Mutating a nanobody against pyridoxamine 5'-phosphate oxidase

The target is pyridoxamine 5'-phosphate oxidase from Microlunatus endophyticus.

Target sequence: MIRGYRPLSAVLSIVGVMPLSIHEREQFLAEPIWYDYEPGGVAWVLSRPESRKAKLISEAGRFTLLVRRATPTTRYVSIEGPVIDFGPSTEDEVRRMARRYLPRDAVEPYVDFARREHRIRMRPEHWLSSDLG

Starting nanobody, numbered sequentially rather than by an antibody scheme: QVQLQESGGGLVQPGGSLRLSCAASGSISSRNVMGWYRQTPGNQRELVATITSEGATRYADSLKGRFTISRENAENTVYLQMNSLKPEDTAIYYCKYIAFSGRTGSVSYWGQGTQVTVSS

Modelled complex:
């Protein structure tokens, strides 16, 4: 492989309202996250269902992934769309994501660690790309 | 920056028992897996057992039932109880710590190893 690398994490971005108290507020979250694509252009991520990001995604029903490619040139692609599936992951799904981001010897330890992750699938509806050179 | 200190190895007769300990110190992540691997001369390190920060365990198939891994999260320490030891269990036992990060993937650390020798 001429340019062996692991994909950079995406930046997850969500704006939603969380009914946490009588003082409900619009919530914004931006954080790094691992992502992958399935055939047909569906993007997907993993998250614990009790996490803040999973709660916001559930409430909003949509999210944005900002994907950055550093080589051969820096390029950003923003994809946004509705959640089309949100449920318990399988070991194979966790393993596939782990292989994308982790060295071989860390994959099975990660599968064991991440047993309670949920798979969240999104169909991109909006795209924005730029090339920063 | 994680340092691992192994202890508990030594010489034991067949059928005997040993308990290995590995204490992790430094910048300990809540998202980690700790475990034990062993190595005999001329061979690659092989899995013995792992335990996640939430308590999920995995064992090499041939060792399940004789070895038990456990951990004490308050002390960031993992233990390997080895019972019914056989000469083929003779090896250097290494502790491994893996932390996972959404930004960087994983960071791994190895201990220096502790010798276990099973001989009559």
């Amino acid at each position: 492989m001429i340019r062996g690398y692991r994909p950079l994490s995406a930046v997850l971005s969500i704006v939603g309202v969380m009914p946490l108290s009588i003082h409900e507020r619009e919530q914004f979250l931006a954080e790094p996250i691992w992502y992958d694509y399935e055939p047909g252009g569906v993007a997907w991520v993993l998250s614990r269902p009790e996490s803040r990001k999973a709660k916001l995604i559930s409430e909003a029903g949509r999210f944005t992934l900002l994907v950055r490619r550093a080589t051969p040139t820096t390029r950003y692609v923003s994809i946004e769309g509705p959640v089309i599936d949100f449920g318990p992951s399988t070991e194979d799904e966790v393993r596939r994501m782990a292989r994308r981001y982790l060295p071989r010897d860390a994959v099975e330890p990660y599968v064991d660690f991440a047993r309670r992750e949920h798979r969240i699938r999104m169909r991109p509806e909006h795209w924005l790309s730029s090339d920063l050179g | 920056q994680v340092q691992l200190q192994e202890s508990g190895g030594g010489l034991v007769q067949p059928g005997g028992s040993l308990r290995l300990s590995c204490a992790a110190s430094g910048s300990i992540s809540s998202r980690n897996v700790m475990g034990w691997y062993r190595q005999t001369p001329g061979n690659q390190r092989e899995l013995v057992a792992t335990i996640t920060s939430e308590g999920a365990t995995r064992y090499a198939d041939s060792l399940k039932g004789r070895f038990t891994i456990s951990r004490e999260n308050a002390e960031n320490t993992v233990y390997l109880q080895m019972n019914s030891l056989k000469p083929e269990d003779t090896a250097i036992y290494y502790c491994k710590y893996i932390a996972f990060s959404g930004r960087t993937g994983s960071v791994s650390y190895w201990g220096q190893g502790t010798q276990v020798t099973v001989s009559s």

Every structure and every effect on binding described here comes from computation, not experiment.

The first candidate changes F to I at position 100 in the binder's CDR3, where the ring lies against target L102, P109, Y110 and F113. The variant is predicted to bind the target worse, so the starting design remains the running best. Isoleucine keeps Y110 and F113 but loses L102 and P109. A smaller, branched side chain probably cannot span this hydrophobic patch.

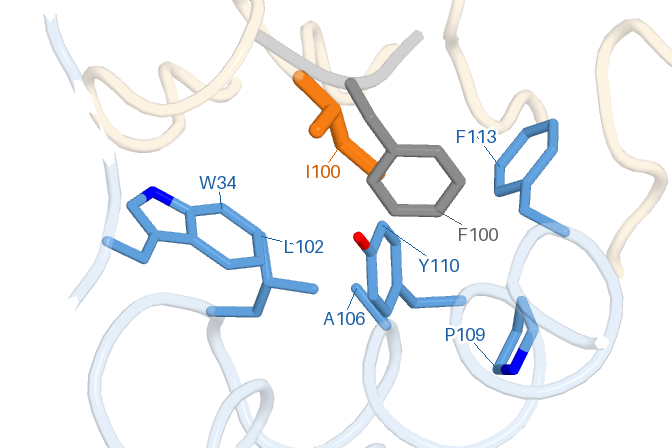
F to I at position 100 near target L102, P109, Y110 and F113, with the old side chain in gray, the new one in orange and target residues in blue. Each close-up shows one of several predicted models, with close polar atoms joined by dashes; a bond that most other predictions lack is treated as absent in the text.

The next mutation is E to D at position 54 in CDR2, where glutamate forms salt bridges with target R48 and R116. Predicted affinity is higher than that of the running best. Aspartate keeps R116 and exchanges R48 for R115. The charge is the same, so the shorter reach presumably suits these adjacent arginines. D54 is carried forward.

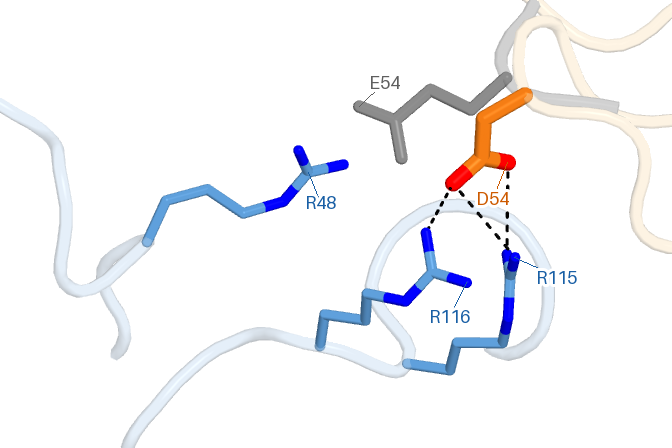
E to D at position 54, with target R48, R115 and R116.

In CDR3, a candidate changes G to P at position 102, whose backbone hydrogen bonds to target W34 in the running best. Benchmarked against that design, the variant ranks higher for predicted binding. Proline keeps the bond, restores a backbone bond to target S9 seen in the starting design, and rests against target P32. Its ring may steady the loop while adding nonpolar contact. The running best now carries D54 and P102.

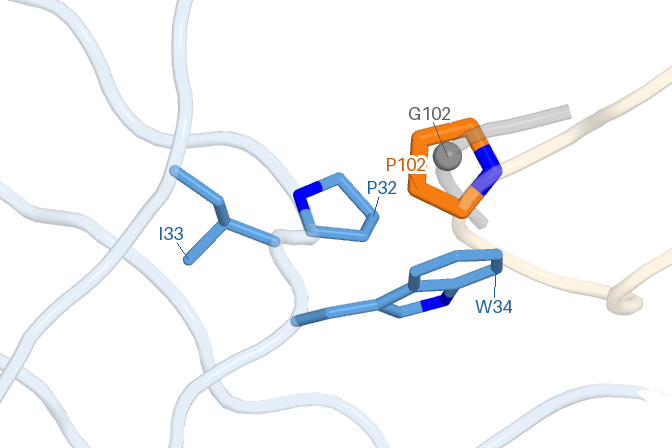
G to P at position 102, with target P32, I33 and W34.

F to I at position 100 is tried again on this background, where phenylalanine still touches target L102, P109, Y110 and F113. The mutation is likely to be strongly detrimental to binding and is not kept. Isoleucine now meets target W34, L102 and Y110 but misses P109 and F113, and binder D54 loses its salt bridge to R115. On either background, it seems to cover only part of the ring's footprint.

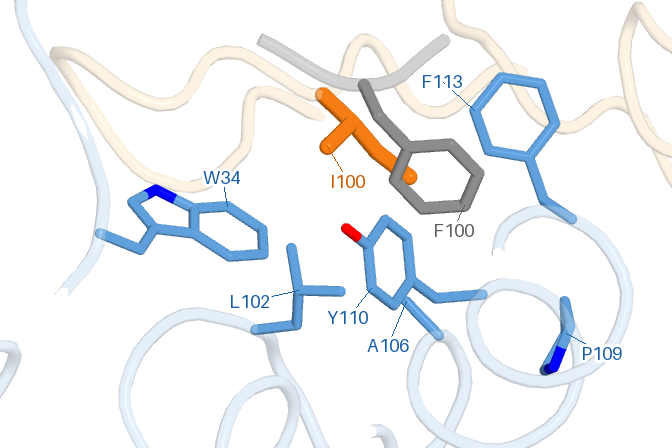
F to I at position 100, with target W34, L102, P109, Y110 and F113.

A CDR1 candidate changes R to Y at position 31, where arginine lies against target F113. Predicted affinity decreases sharply relative to the running best. Tyrosine still touches F113, but binder T52 loses that residue, and binder V33 and I98 lose target P109. The rigid ring may disturb the packing of other binder residues along this helix.

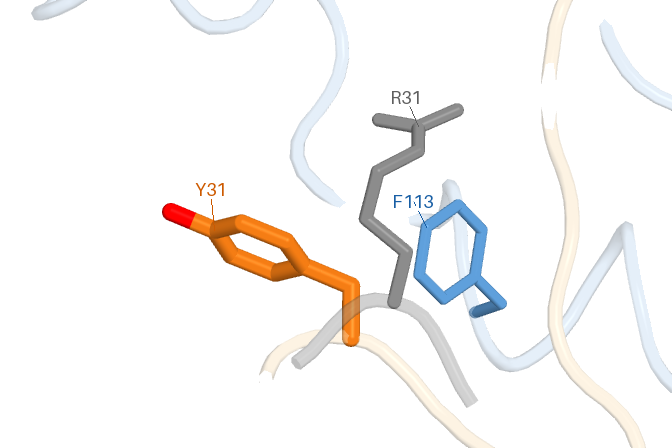
R to Y at position 31, with target F113.

The following mutation is S to P at position 101, a CDR3 serine that only grazes target W34. The variant is expected to bind less well. The new proline makes no lasting contact, and its neighbor, binder P102, loses its backbone bonds to target S9 and W34 and its contact with P32. Consecutive prolines probably restrict the loop to a less suitable shape.

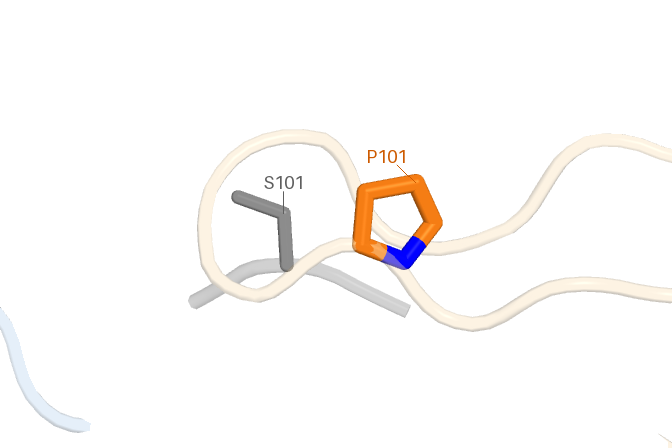
S to P at position 101, with no target residue close enough to be drawn.

Another candidate changes S to N at position 30 in CDR1, which has only slight contact with target F113. Its computed affinity is similar to that of the running best, which stays in place. Asparagine is just as marginal, suggesting that a swap between small polar residues matters little at this edge.

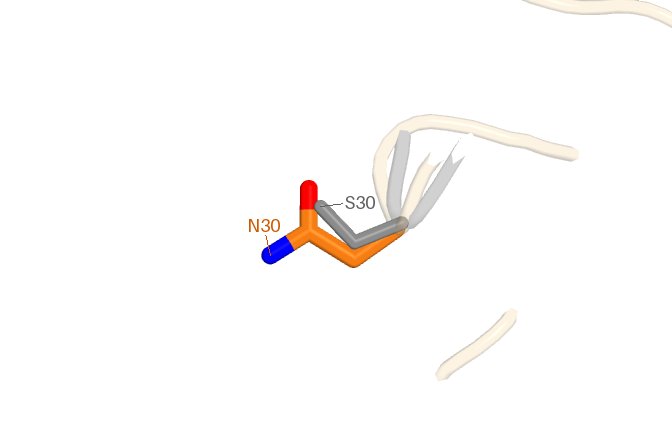
S to N at position 30, with no target residue near enough to show.

Also in CDR1, V to Y at position 33 replaces a valine that sits against target P109. Compared with the running best, the variant ranks far lower for predicted binding. Tyrosine keeps the P109 contact, while binder R103 loses target P32. The contacts do not fully explain so large a drop, although the site may have little room for a bigger side chain.

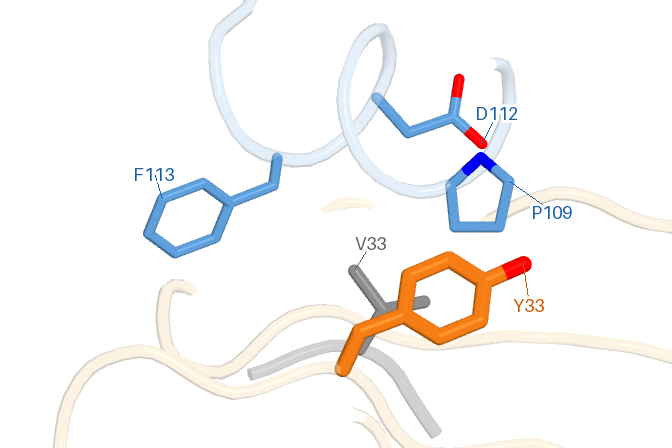
V to Y at position 33, with target P109, D112 and F113.

The next candidate changes F to D at position 100, removing the ring from target L102, P109, Y110 and F113. This is likely to be highly detrimental to binding. The modelled complex has no reliable arrangement, so new contacts cannot be assigned. A short, charged side chain would give up hydrophobic packing and be costly to bury on this patch.

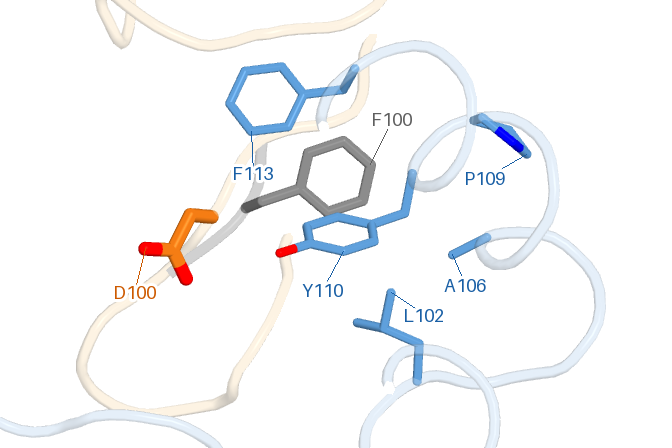
F to D at position 100, laid onto the earlier design's pose, with target L102, P109, Y110 and F113.

V to M at position 33 puts a longer, flexible chain in place of the valine touching target P109. Computed affinity falls far below that of the running best. Methionine retains P109, but the salt bridges from binder R58 to target E108 and from binder K96 to target D105 disappear, and binder R31 comes close to the like charge of target R48. Together with tyrosine, this suggests that extra bulk here unsettles the interface.

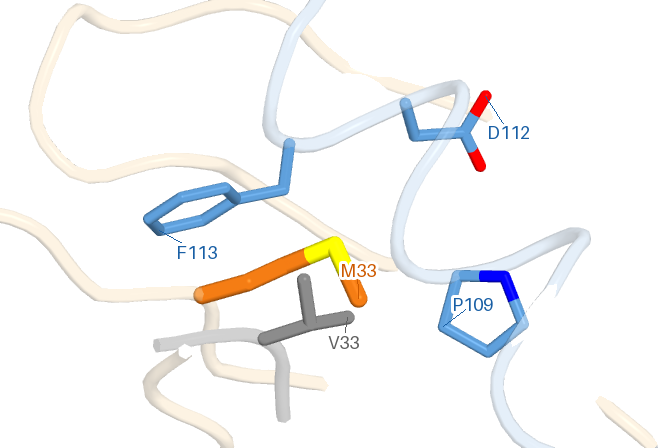
V to M at position 33, with target P109, D112 and F113.

In CDR3, I to V at position 98 shortens another side chain that contacts target P109. The variant is predicted to bind more weakly. Valine has no stable contact with the target, binder V33 also loses P109, and binder K96 loses its salt bridge to D105. Isoleucine's extra carbon appears to supply the reach needed here.

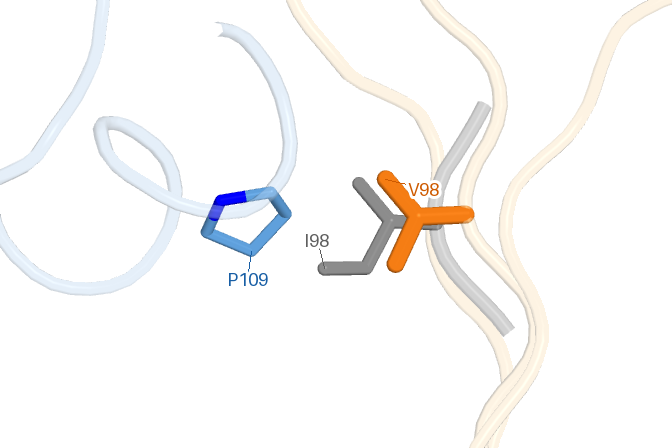
I to V at position 98, with target P109.

A further candidate changes F to L at position 100, the residue spanning target L102, P109, Y110 and F113. Its predicted affinity is lower than that of the running best. Leucine keeps L102, Y110 and F113 but misses P109. The binder shifts on the target, and its D54 and A56 lose R115. As with isoleucine, hydrophobicity alone seems unable to replace the ring's shape.

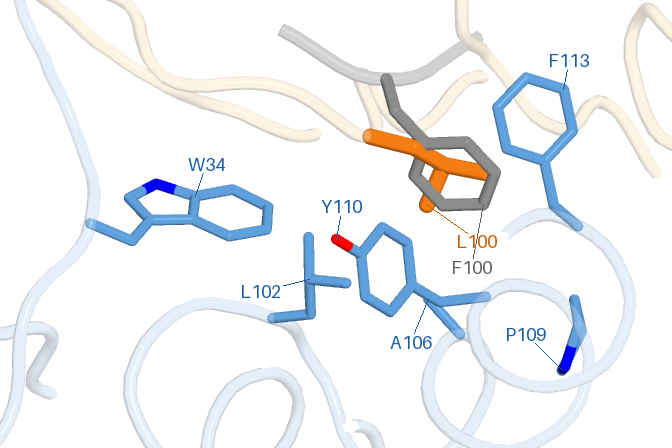
F to L at position 100, with target L102, P109, Y110 and F113.

In CDR2, R to G at position 58 removes an arginine that forms salt bridges with target E108 and D112. Set against the running best, the variant ranks much lower for predicted binding. No dependable placement of the binder emerges. The arginine probably anchors it to the acidic face of the helix, though glycine's flexibility could also contribute to the loss.

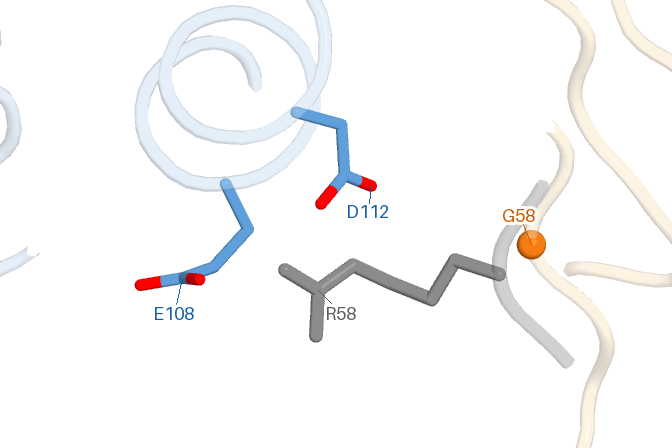
R to G at position 58, with target E108 and D112.

The next mutation, R to L at position 31, replaces the arginine lying on target F113. It is likely to harm binding greatly. Leucine touches F113 too, but binder V33 trades target P109 for F113, and binder T52 loses F113. Tyrosine caused these same losses, so arginine's long, flexible chain may be what lets its neighbors pack as they do.

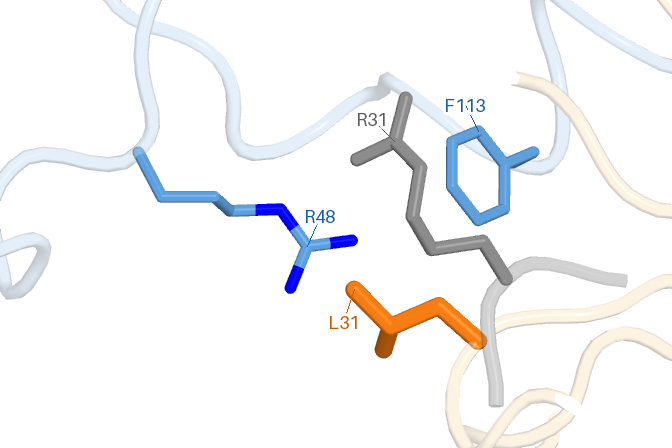
R to L at position 31, with target R48 and F113.

A candidate then changes N to I at position 32, a CDR1 residue that merely brushes target F113. Predicted affinity roughly matches that of the running best, and the mutation is not adopted. Isoleucine also only skims F113, so its added hydrophobicity probably finds little to cover.

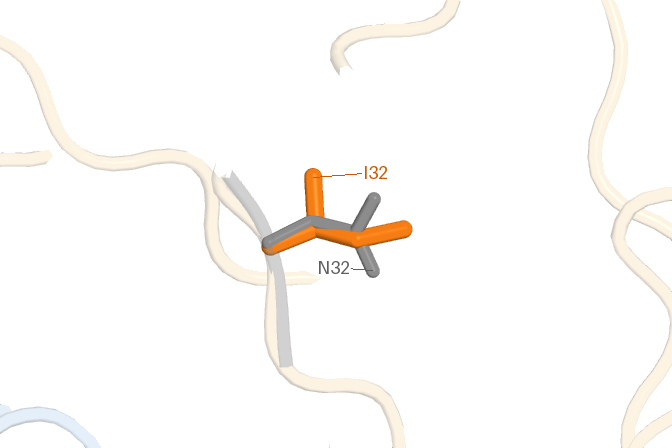
N to I at position 32, with no target residue within drawing range.

In CDR3, T to V at position 104 alters a threonine in faint contact with target R6. The variant is expected to bind about as well, and the running best is unchanged. Valine has a similar shape but makes no persistent contact, suggesting that the threonine hydroxyl contributes little.

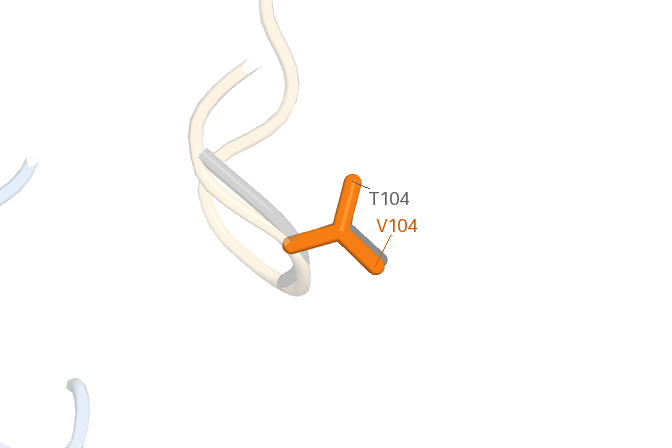
T to V at position 104, with no target residue close enough to appear.

F to W at position 100 enlarges the ring that contacts target L102, P109, Y110 and F113. Predicted affinity is far lower than that of the running best. Tryptophan keeps Y110 and F113 and reaches target W34, but loses L102 and P109. Binder I98 also loses P109, and binder P102 loses its backbone bond to W34. The larger ring probably displaces CDR3, so phenylalanine appears to fit better than either smaller or larger replacements.

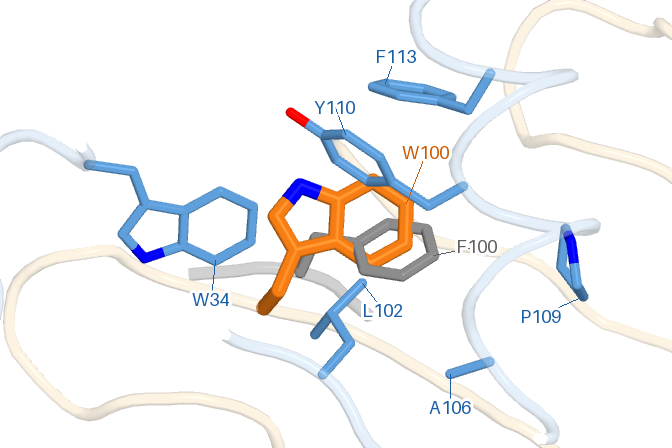
F to W at position 100, with target W34, L102, P109, Y110 and F113.

The best design overall combines E to D at position 54 with G to P at position 102. It is predicted to bind far better than the starting nanobody, with moderate confidence in the modelled interface.

Final sequence: QVQLQESGGGLVQPGGSLRLSCAASGSISSRNVMGWYRQTPGNQRELVATITSDGATRYADSLKGRFTISRENAENTVYLQMNSLKPEDTAIYYCKYIAFSPRTGSVSYWGQGTQVTVSS

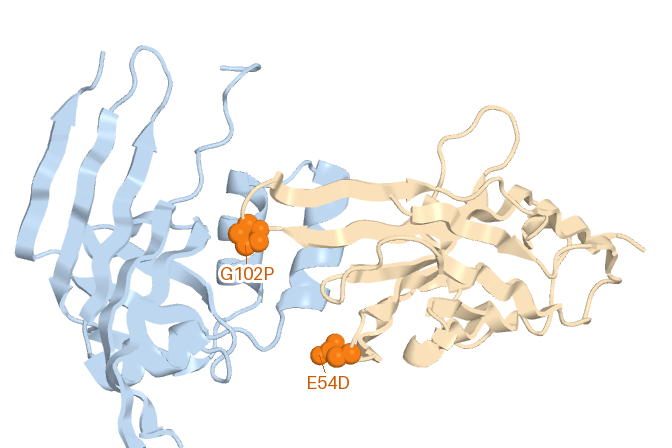
The whole final complex, with the target in pale blue, the binder in pale orange and the side chains that differ from the start as orange spheres.

For this target, the predictions favor closely fitted hydrophobic packing flanked by complementary charges. The binder's F100 covers target L102, P109, Y110 and F113, while a compact valine at 33 and isoleucine at 98 meet P109 and arginine at 31 lies on F113. Binder R58 pairs with target E108 and D112, and a short acid at 54 pairs with R115 and R116. Proline at 102, preceded by serine, presents its backbone to target S9 and W34 and its ring to P32. Binder T52, A56, K96 and R103 also make contacts, but their preferences are untested.

The predictions argue against aliphatic, acidic or larger residues at binder position 100, extra bulk at 33, a shorter chain at 98, tyrosine or leucine at 31, glycine at 58 and proline at 101. The peripheral positions 30, 32 and 104 tolerate the mutations tried, with no clear predicted gain.